# A nanobody against a bacterial DUF4357 protein

Our target is a bacterial protein containing a DUF4357 domain, and the sequence here may be just one domain of it. The site spans a helix, a neighboring strand and nearby loops.

The target: MEEFLENIKLLVNALGFKIFEELRKDQTIEEQIKSTFYINAARGANAKGQMTNEGFVVLRNSEIASSPTNSFPQNLINLRQSLIDDDIISLINDKLIFKEDHLFFSPSAAAAVVMGRSANGLIEWKLNDGTILKSVESDN

Our starting nanobody: QVQLVESGGGLVQPGGRLRLSCAASGFTHPPSIMQWYRQSPGTERELVAAINTASGRTDYGDSVKGRFTISRDNAKTTVYLEMNSLKPEDTATYYCSAFNLHGLYWGRGTQVTVSS

In silico complex, binder last:
């Protein structure tokens, strides 16, 4: 009796599971395709981010450069400072850290805040293997 | 020259009160964040309290919540730590820190000793 039920479960899983598994796999693959990009750069920048339909998210606990460069554009200085002033970025153990995931309108805005300088986010954000964000977006 | 000078430390009995002061001077760019840290011998420095000078938002270490209060002078160059209901485990050197766009600055520290 249990062997028969096990065989029925295997057949139902094989037929229905393939259809439902492919549907679930497609949803899971889409969620798992959400790749994590990294910046590791000067002055303590050590950040993680993800591309989304609404922009680029810098993940919680990402660390930003301790100071901007002298040539950092004023609008980006103001953005960086407003995130600090609004406690979105906090000073913890001598490091500036994102307290929560934070959405930026573009990867370049996110990279500039993280690095404390003008930055092209399509080049600066990289997968673990060094693949730049531009290459990932070009395939789509 | 940037200077942070702490004062107000001393010896106090358990249950007592102290008020620490941190006078900041020499900044060309005002600090965005000012903090109190403490350190006992053989331990790592721990955050006691923080104030964001723009928003006025404060934050506290778990061990001092409800007993300690950070504040600042609205003339902007002095930060205070009101310490109430002091315990022997509050014994430490207390350091003021200030952060601005150029980096993080530290004072020399002031000793607080809580003992019978």
């Amino acid at each position: 009796m249990e062997e028969f039920l096990e065989n029925i479960k295997l057949l139902v899983n094989a037929l229905g599971f393939k259809i439902f598994e492919e549907l679930r796999k497609d949803q899971t693959i889409e969620e798992q395709i959400k790749s994590t990009f990294y910046i590791n750069a000067a002055r303590g920048a050590n950040a993680k981010g993800q591309m989304t339909n609404e922009g680029f998210v810098v993940l919680r606990n990402s660390e930003i450069a301790s100071s901007p460069t002298n040539s950092f554009p004023q609008n980006l200085i103001n953005l960086r400072q407003s995130l600090i002033d609004d406690d979105i970025i906090s000073l913890i153990n001598d490091k500036l850290i994102f307290k929560e995931d934070h959405l930026f309108f573009s990867p370049s805005a996110a990279a500039a805040v993280v690095m404390g300088r003008s930055a092209n986010g399509l080049i600066e954000w990289k997968l673990n293997d060094g693949t730049i964000l531009k290459s990932v977006e070009s395939d789509n | 020259q940037v200077q942070l000078v702490e004062s107000g430390g001393g010896l106090v009995q358990p249950g007592g009160r102290l008020r620490l002061s941190c006078a900041a001077s020499g900044f060309t760019h005002p600090p965005s964040i000012m903090q109190w840290y403490r350190q006992s011998p053989g331990t790592e420095r721990e955050l006691v309290a923080a104030i964001n000078t723009a928003s006025g938002r404060t934050d506290y270490g778990d061990s001092v919540k409800g007993r300690f209060t950070i504040s600042r002078d609205n003339a902007k160059t002095t930060v205070y730590l009101e310490m109430n209901s002091l315990k022997p485990e509050d014994t430490a050197t207390y350091y003021c820190s200030a952060f601005n766009l150029h980096g993080l600055y530290w004072g020399r520290g002031t000793q607080v000793t809580v003992s019978s």

Nothing here is measured: the structures and binding effects all come from computation. Residues are numbered sequentially along each chain, without an antibody numbering scheme.

At the outset, the binder's CDR1 meets target Gln81, Ile84 and Leu91, its CDR2 meets Asp85 and Asp87, and its CDR3 meets Leu91, Asp94 and Leu96. Each round makes substitutions in the best design so far.

## Around target Leu91

We begin with Q35R+F99P+L101Y+L104I, which produces weaker predicted binding. Binder Gln35 normally hydrogen-bonds to the backbone of target Leu91, Phe99 rests on Leu91 and Leu96, and Leu104 on Asp94. The variant cannot be placed reliably, so we cannot say which change matters.

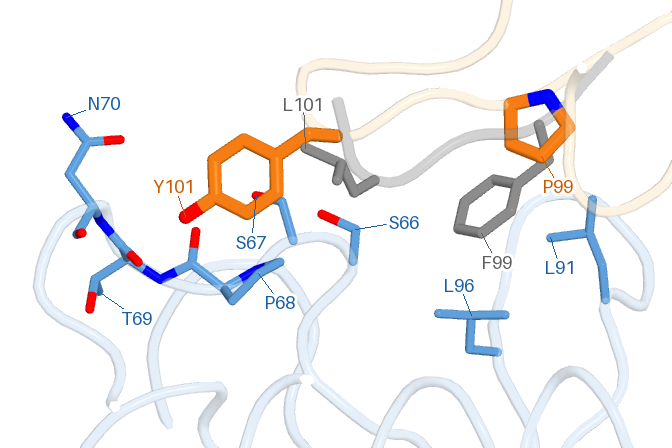
L101Y and F99P, laid onto the earlier pose near target Ser67, Pro68, Leu91 and Leu96, with old side chains gray, new ones orange and target residues blue. Here and below, any dashes link polar atoms that lie close in one sampled model; the description keeps to bonds found in a majority of the models.

If the binder undergoes Q35W alone, the complex is expected to form less readily. Its geometry is uncertain, but a bulky indole may fit poorly where glutamine reaches target Leu91.

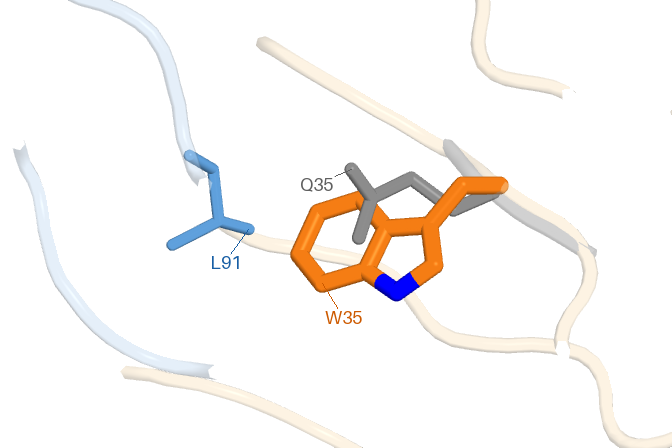
Q35W, laid onto the earlier pose beside target Leu91.

Next, F99Y makes the nanobody a better binder in the prediction. The ring still lies against target Leu91 and Leu96, and the added hydroxyl hydrogen-bonds to Arg80 and the backbone of Ser66. Adding polar contacts while keeping the packing probably explains the gain. We carry Tyr99 forward.

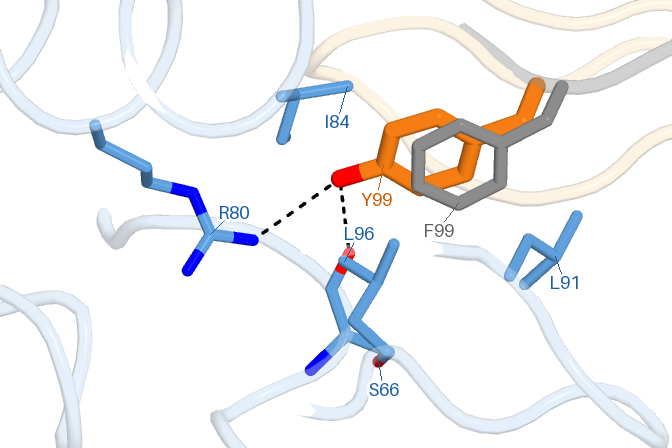
F99Y with target Ser66, Arg80, Leu91 and Leu96.

With R57Y+Y99M+L101P+L104I, predicted association is strongly disfavored relative to the best design so far. No dependable pose emerges. The binder gives up both the Tyr99 hydroxyl and the Arg57 charge beside target Asp87, and either might contribute.

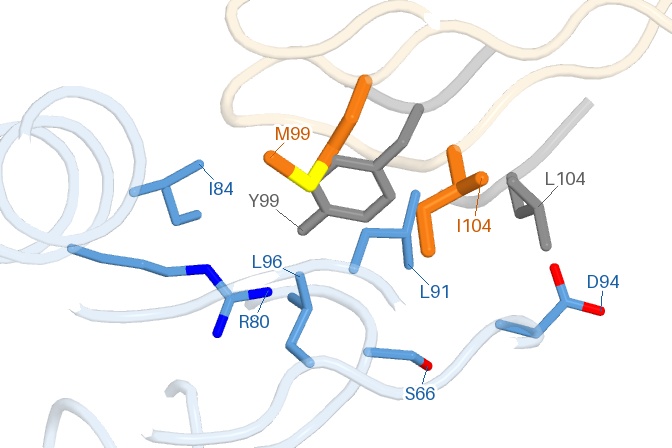
Y99M and L104I near target Arg80, Leu91, Asp94 and Leu96.

## Along the helix

I33A+H102Y renders the binder much less sticky toward the target in the model. Binder Ile33 covers target Ile84 and Leu91, while His102 only grazes Ser67. Alanine may leave a gap, or tyrosine may intrude; without a trustworthy structure, we cannot tell.

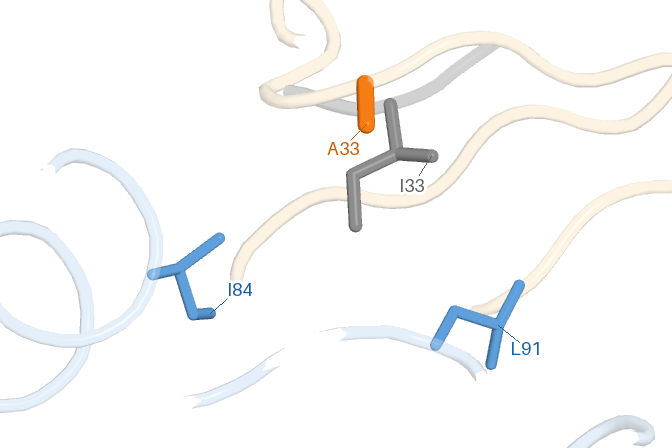
I33A beside target Ile84 and Leu91.

After H29L+T58I+L101A+H102L, the binder is predicted to hold on far more tightly, and we keep all four. Binder residues 101 and 102, which only brushed the target's Ser67 loop, now sit on the helix. Ala101 nestles against Ile77, Arg80 and Gln81, its backbone hydrogen-bonding to the latter two, and Leu102 leans on Ile77. Binder Leu29 gains packing on Gln81, while Ile58 stays out of steady contact.

The rest of the binder adjusts too. Pro30's backbone bonds to target Gln81, and Ser32 picks up Ile84 and Asp85. Ile33 loses its packing, and Tyr99 replaces Gln35 in bonding to the backbone of target Leu91. A small residue at 101 plausibly lets the loop approach the helix, but the credit belongs to the set.

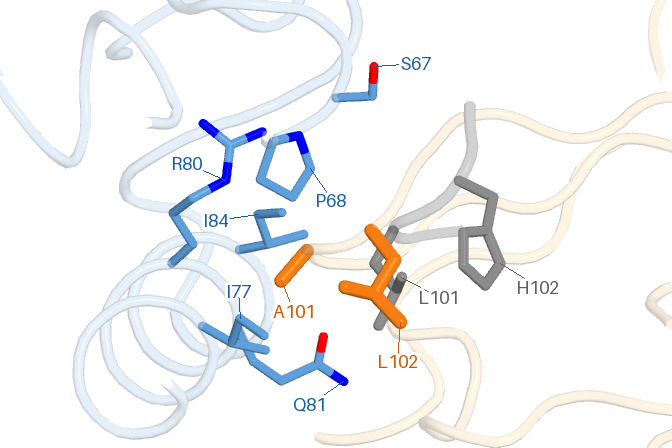
L101A and H102L with target Ser67, Pro68, Ile77, Arg80 and Gln81.

Now P30T+I33Y+Y99K+N100H produces much weaker computed binding, with no settled pose. Binder Ile33 and Asn100 had only marginal contacts, and Pro30 bonded through its backbone. One suspect is the charged lysine replacing a ring on target Ile84, Leu91 and Leu96.

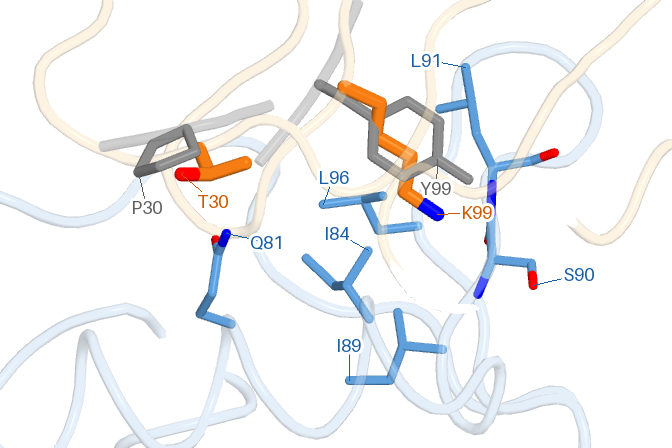
Y99K and P30T, laid onto the earlier pose near target Gln81, Ile84, Leu91 and Leu96.

With L29H+A54K+A101L+L102H, the complex should form far less readily, by prediction. Three of these restore starting residues, and the older contacts largely return. Binder His29 leaves target Gln81, Leu101 only skims the helix, and His102 slips from Ile77 toward Ser67. Lys54 rests on Asp85, as alanine did. This supports the importance of the helix contacts without separating them.

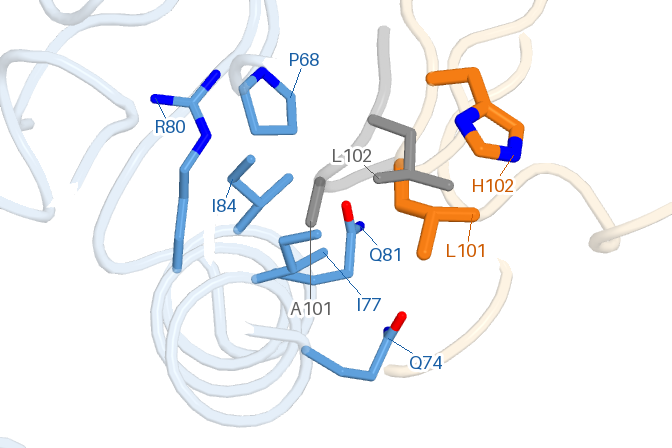
A101L and L102H near target Pro68, Ile77, Arg80 and Gln81.

## Between helix and strand

Y99I+N100V makes the nanobody a much poorer binder in the calculation, and leaves its placement unresolved. Binder Asn100 hardly touched the target. Isoleucine at 99 remains hydrophobic, but lacks tyrosine's reach and the hydroxyl for bonding to target Leu91.

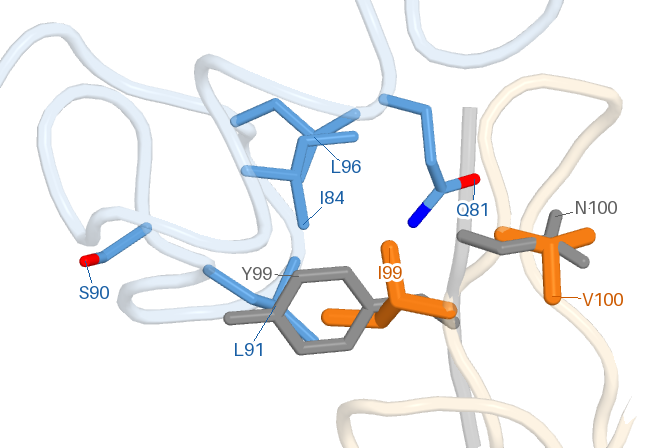
Y99I and N100V near target Gln81, Ile84, Leu91 and Leu96.

For P31L+I33V, predicted association is favored over the best design so far, so both stay. Binder residue 31 has no steady contact before or after, and Val33, like isoleucine, only grazes target Ile84. Elsewhere, binder Tyr37, in the framework, gains packing on target Leu91, and Tyr99 on Ser90. The effect may be indirect, since the substituted residues' own contacts do not explain it.

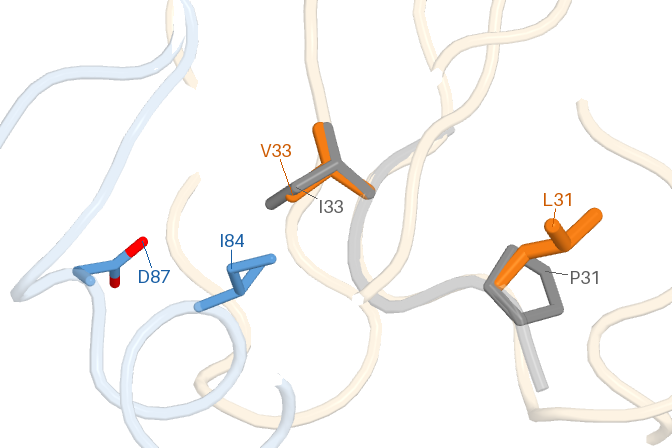
I33V and P31L, with target Ile84 and Asp87.

L29F+Y99L+A101I+L102H leaves the modelled binder far less sticky. It changes three binder residues on the helix, plus the tyrosine spanning target Ile84, Ser90, Leu91 and Leu96. Branched isoleucine might crowd the space alanine occupied, though no reliable pose lets us check.

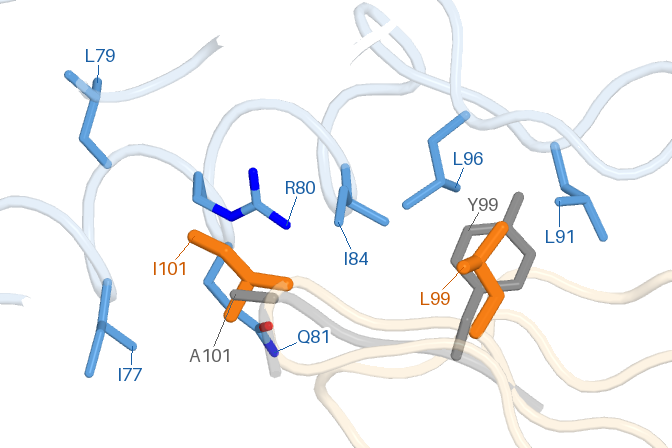
A101I and Y99L, laid onto the earlier pose near target Ile77, Arg80, Gln81 and Leu91.

After L29V+A54V+S55K+A101R, the binder is expected to hold on much more loosely. It loses the Ser55 hydroxyl that bonded to target Asp87, and gains a long, positive side chain at 101, where alanine sat against target Arg80. Crowding or repulsion is plausible, but the new contacts are unknown.

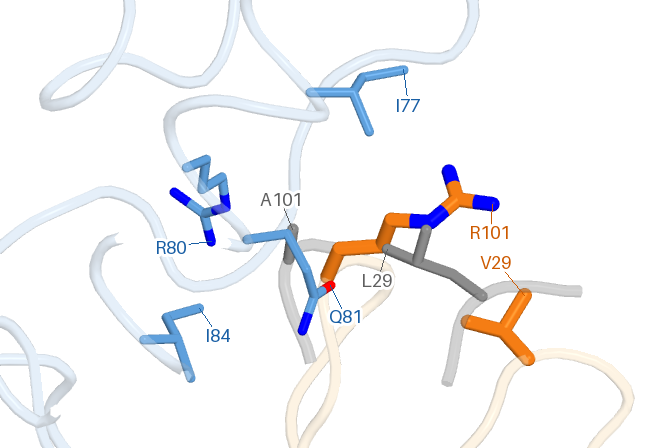
A101R and L29V near target Ile77, Arg80 and Gln81.

Y99I on its own produces weaker predicted binding. Isoleucine still touches target Ile84, Leu91 and Leu96, but loses Ser90 and the hydrogen bond to Leu91's backbone. Binder Leu29 and Tyr37 also lose their packing. Hydrophobicity alone, we infer, does not replace tyrosine.

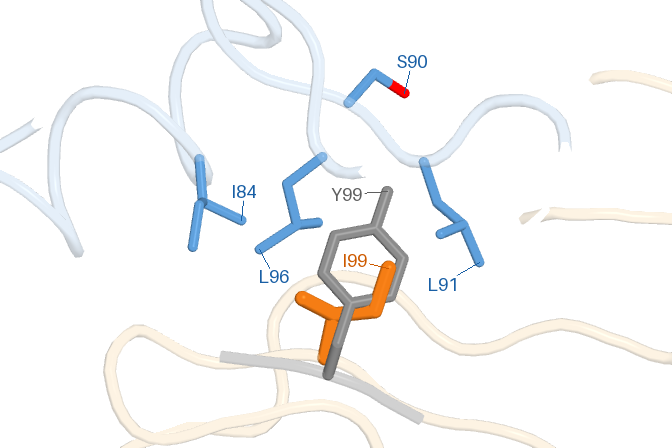
Y99I with target Ile84, Ser90, Leu91 and Leu96.

## Around target Ile77, Gln81 and Asp85

If the binder undergoes L29E+L102N, the modelled complex forms much less readily. The two leucines lay on target Gln81 and Ile77, respectively. Polar replacements are probably costlier to take out of water, although the variant's pose is too uncertain to show what happens.

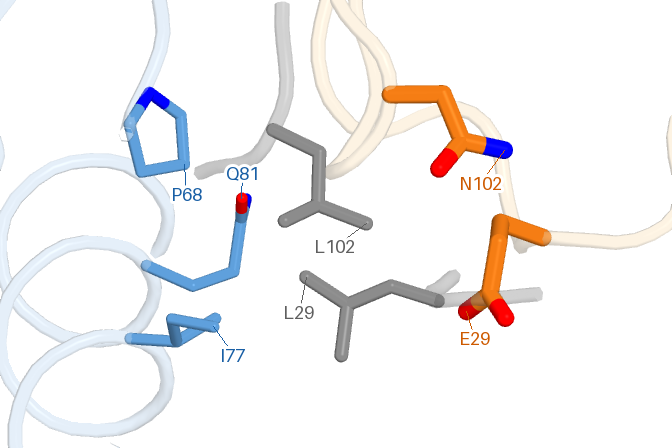
L102N and L29E near target Pro68, Ile77 and Gln81.

L29N+A54I+R57G+L102M gives a much poorer predicted binder. Binder Asn29 drops away from target Gln81, and Gly57 forfeits arginine's salt bridge to Asp87, while also removing a positive charge near target Lys99. Binder Ile54 keeps contact with Asp85, and Met102 touches both Ile77 and Pro68. Binder Ala101 loses Ile77, and Tyr37 loses Leu91. The losses apparently outweigh the gains.

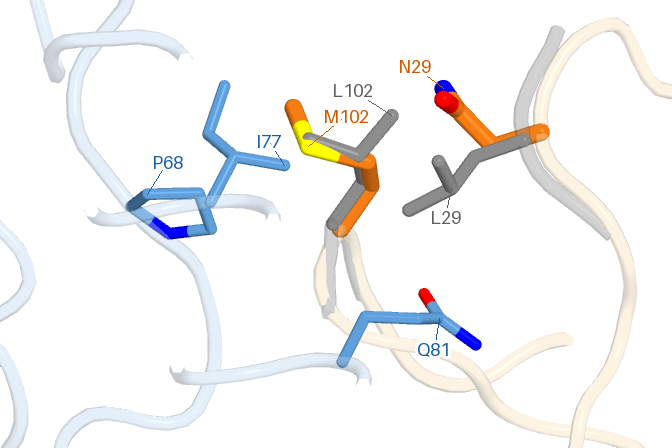
L102M and L29N near target Pro68, Ile77 and Gln81.

With S32T+Y99N, computed association is strongly disfavored. Binder Thr32 keeps serine's hydrogen bonds to target Gln81 and Asp85, but packs on Asp85 instead of Ile84. Asn99 retains only Leu96 of tyrosine's partners, and binder Leu29, Pro30 and Tyr37 lose contacts. Binder Gln35 returns to target Leu91 and Arg45 forms a salt bridge with Asp94, seemingly without making up the difference.

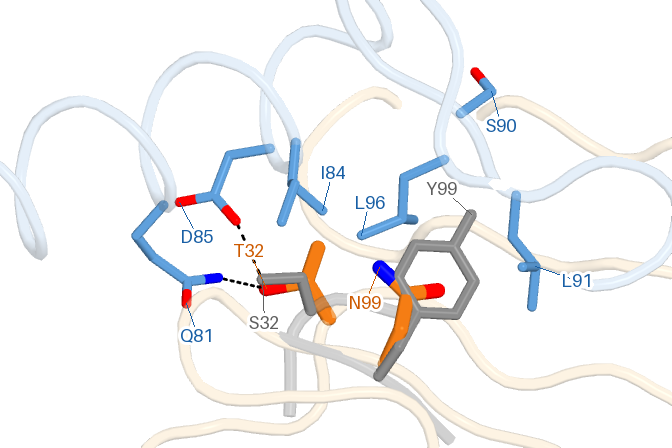
Y99N and S32T with target Gln81, Ile84, Asp85, Leu91 and Leu96.

S32N+A54D makes the binder much less sticky in the prediction. Binder Asn32 still bonds to target Asp85 and to Gln81, now at its backbone, while Tyr99 loses Ser90. Binder Asp54, unlike alanine, presses a negative charge against target Asp85. That repulsion is a likely cause, though it is not tested alone.

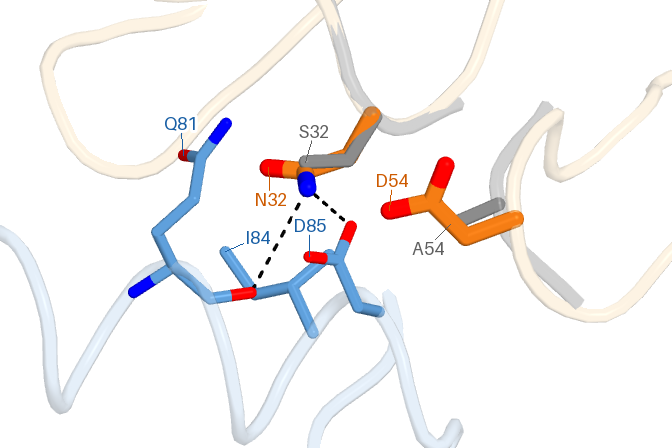
S32N and A54D with target Gln81, Ile84 and Asp85.

After L29F+L102H, the predicted hold is looser than that of the best design so far. Binder Phe29 reaches target Ile77 as well as Gln81, and His102 stays on Ile77, but binder Pro30 loses its backbone bond to Gln81. The rings may fit less comfortably than the leucines, despite the added contact.

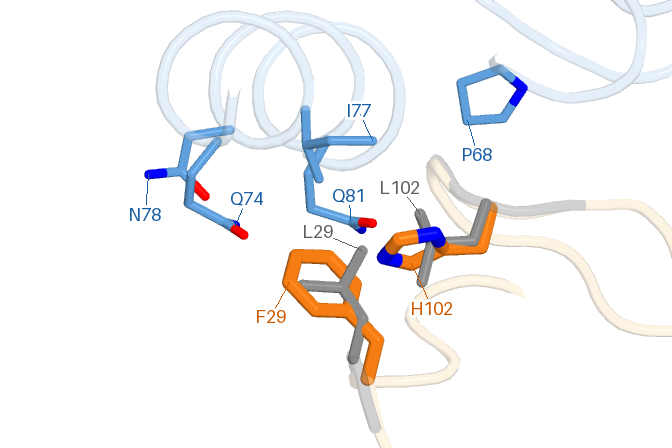
L102H and L29F near target Pro68, Ile77 and Gln81.

## What this target wants

The best design overall combines F99Y, H29L+T58I+L101A+H102L and P31L+I33V. It is predicted to bind far better than the start, with a confidently modelled interface.

Its sequence: QVQLVESGGGLVQPGGRLRLSCAASGFTLPLSVMQWYRQSPGTERELVAAINTASGRIDYGDSVKGRFTISRDNAKTTVYLEMNSLKPEDTATYYCSAYNALGLYWGRGTQVTVSS

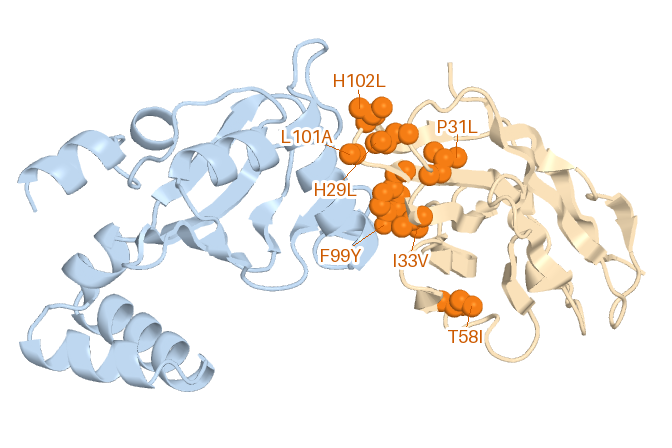
The final complex, with the target pale blue, the binder pale orange and side chains that differ from the start as orange spheres.

The predictions favor tyrosine at binder position 99, covering the target's Ile84, Leu91 and Leu96 while hydrogen-bonding to the backbone. This preference has the most direct support, since tyrosine beats both phenylalanine and isoleucine in single substitutions. Binder Tyr37 and Leu104 add packing on Leu91.

On the helix, the evidence comes from combined substitutions. It favors a small alanine at binder position 101, with its backbone bonded to target Arg80 and Gln81, and leucines at 29 and 102 against Gln81 and Ile77. Binder Pro30 and Ser32 supply further hydrogen bonds. Opposite the target's acidic Asp85 and Asp87, the favored design keeps a small, neutral Ala54, hydrogen bonds from Asn52 and Ser55, and a positive Arg57.

The predictions counsel against replacing the binder's Tyr99, adding bulk at 35 or 101, putting polar residues at 29 or 102, and setting an acid at 54 against the target's Asp85.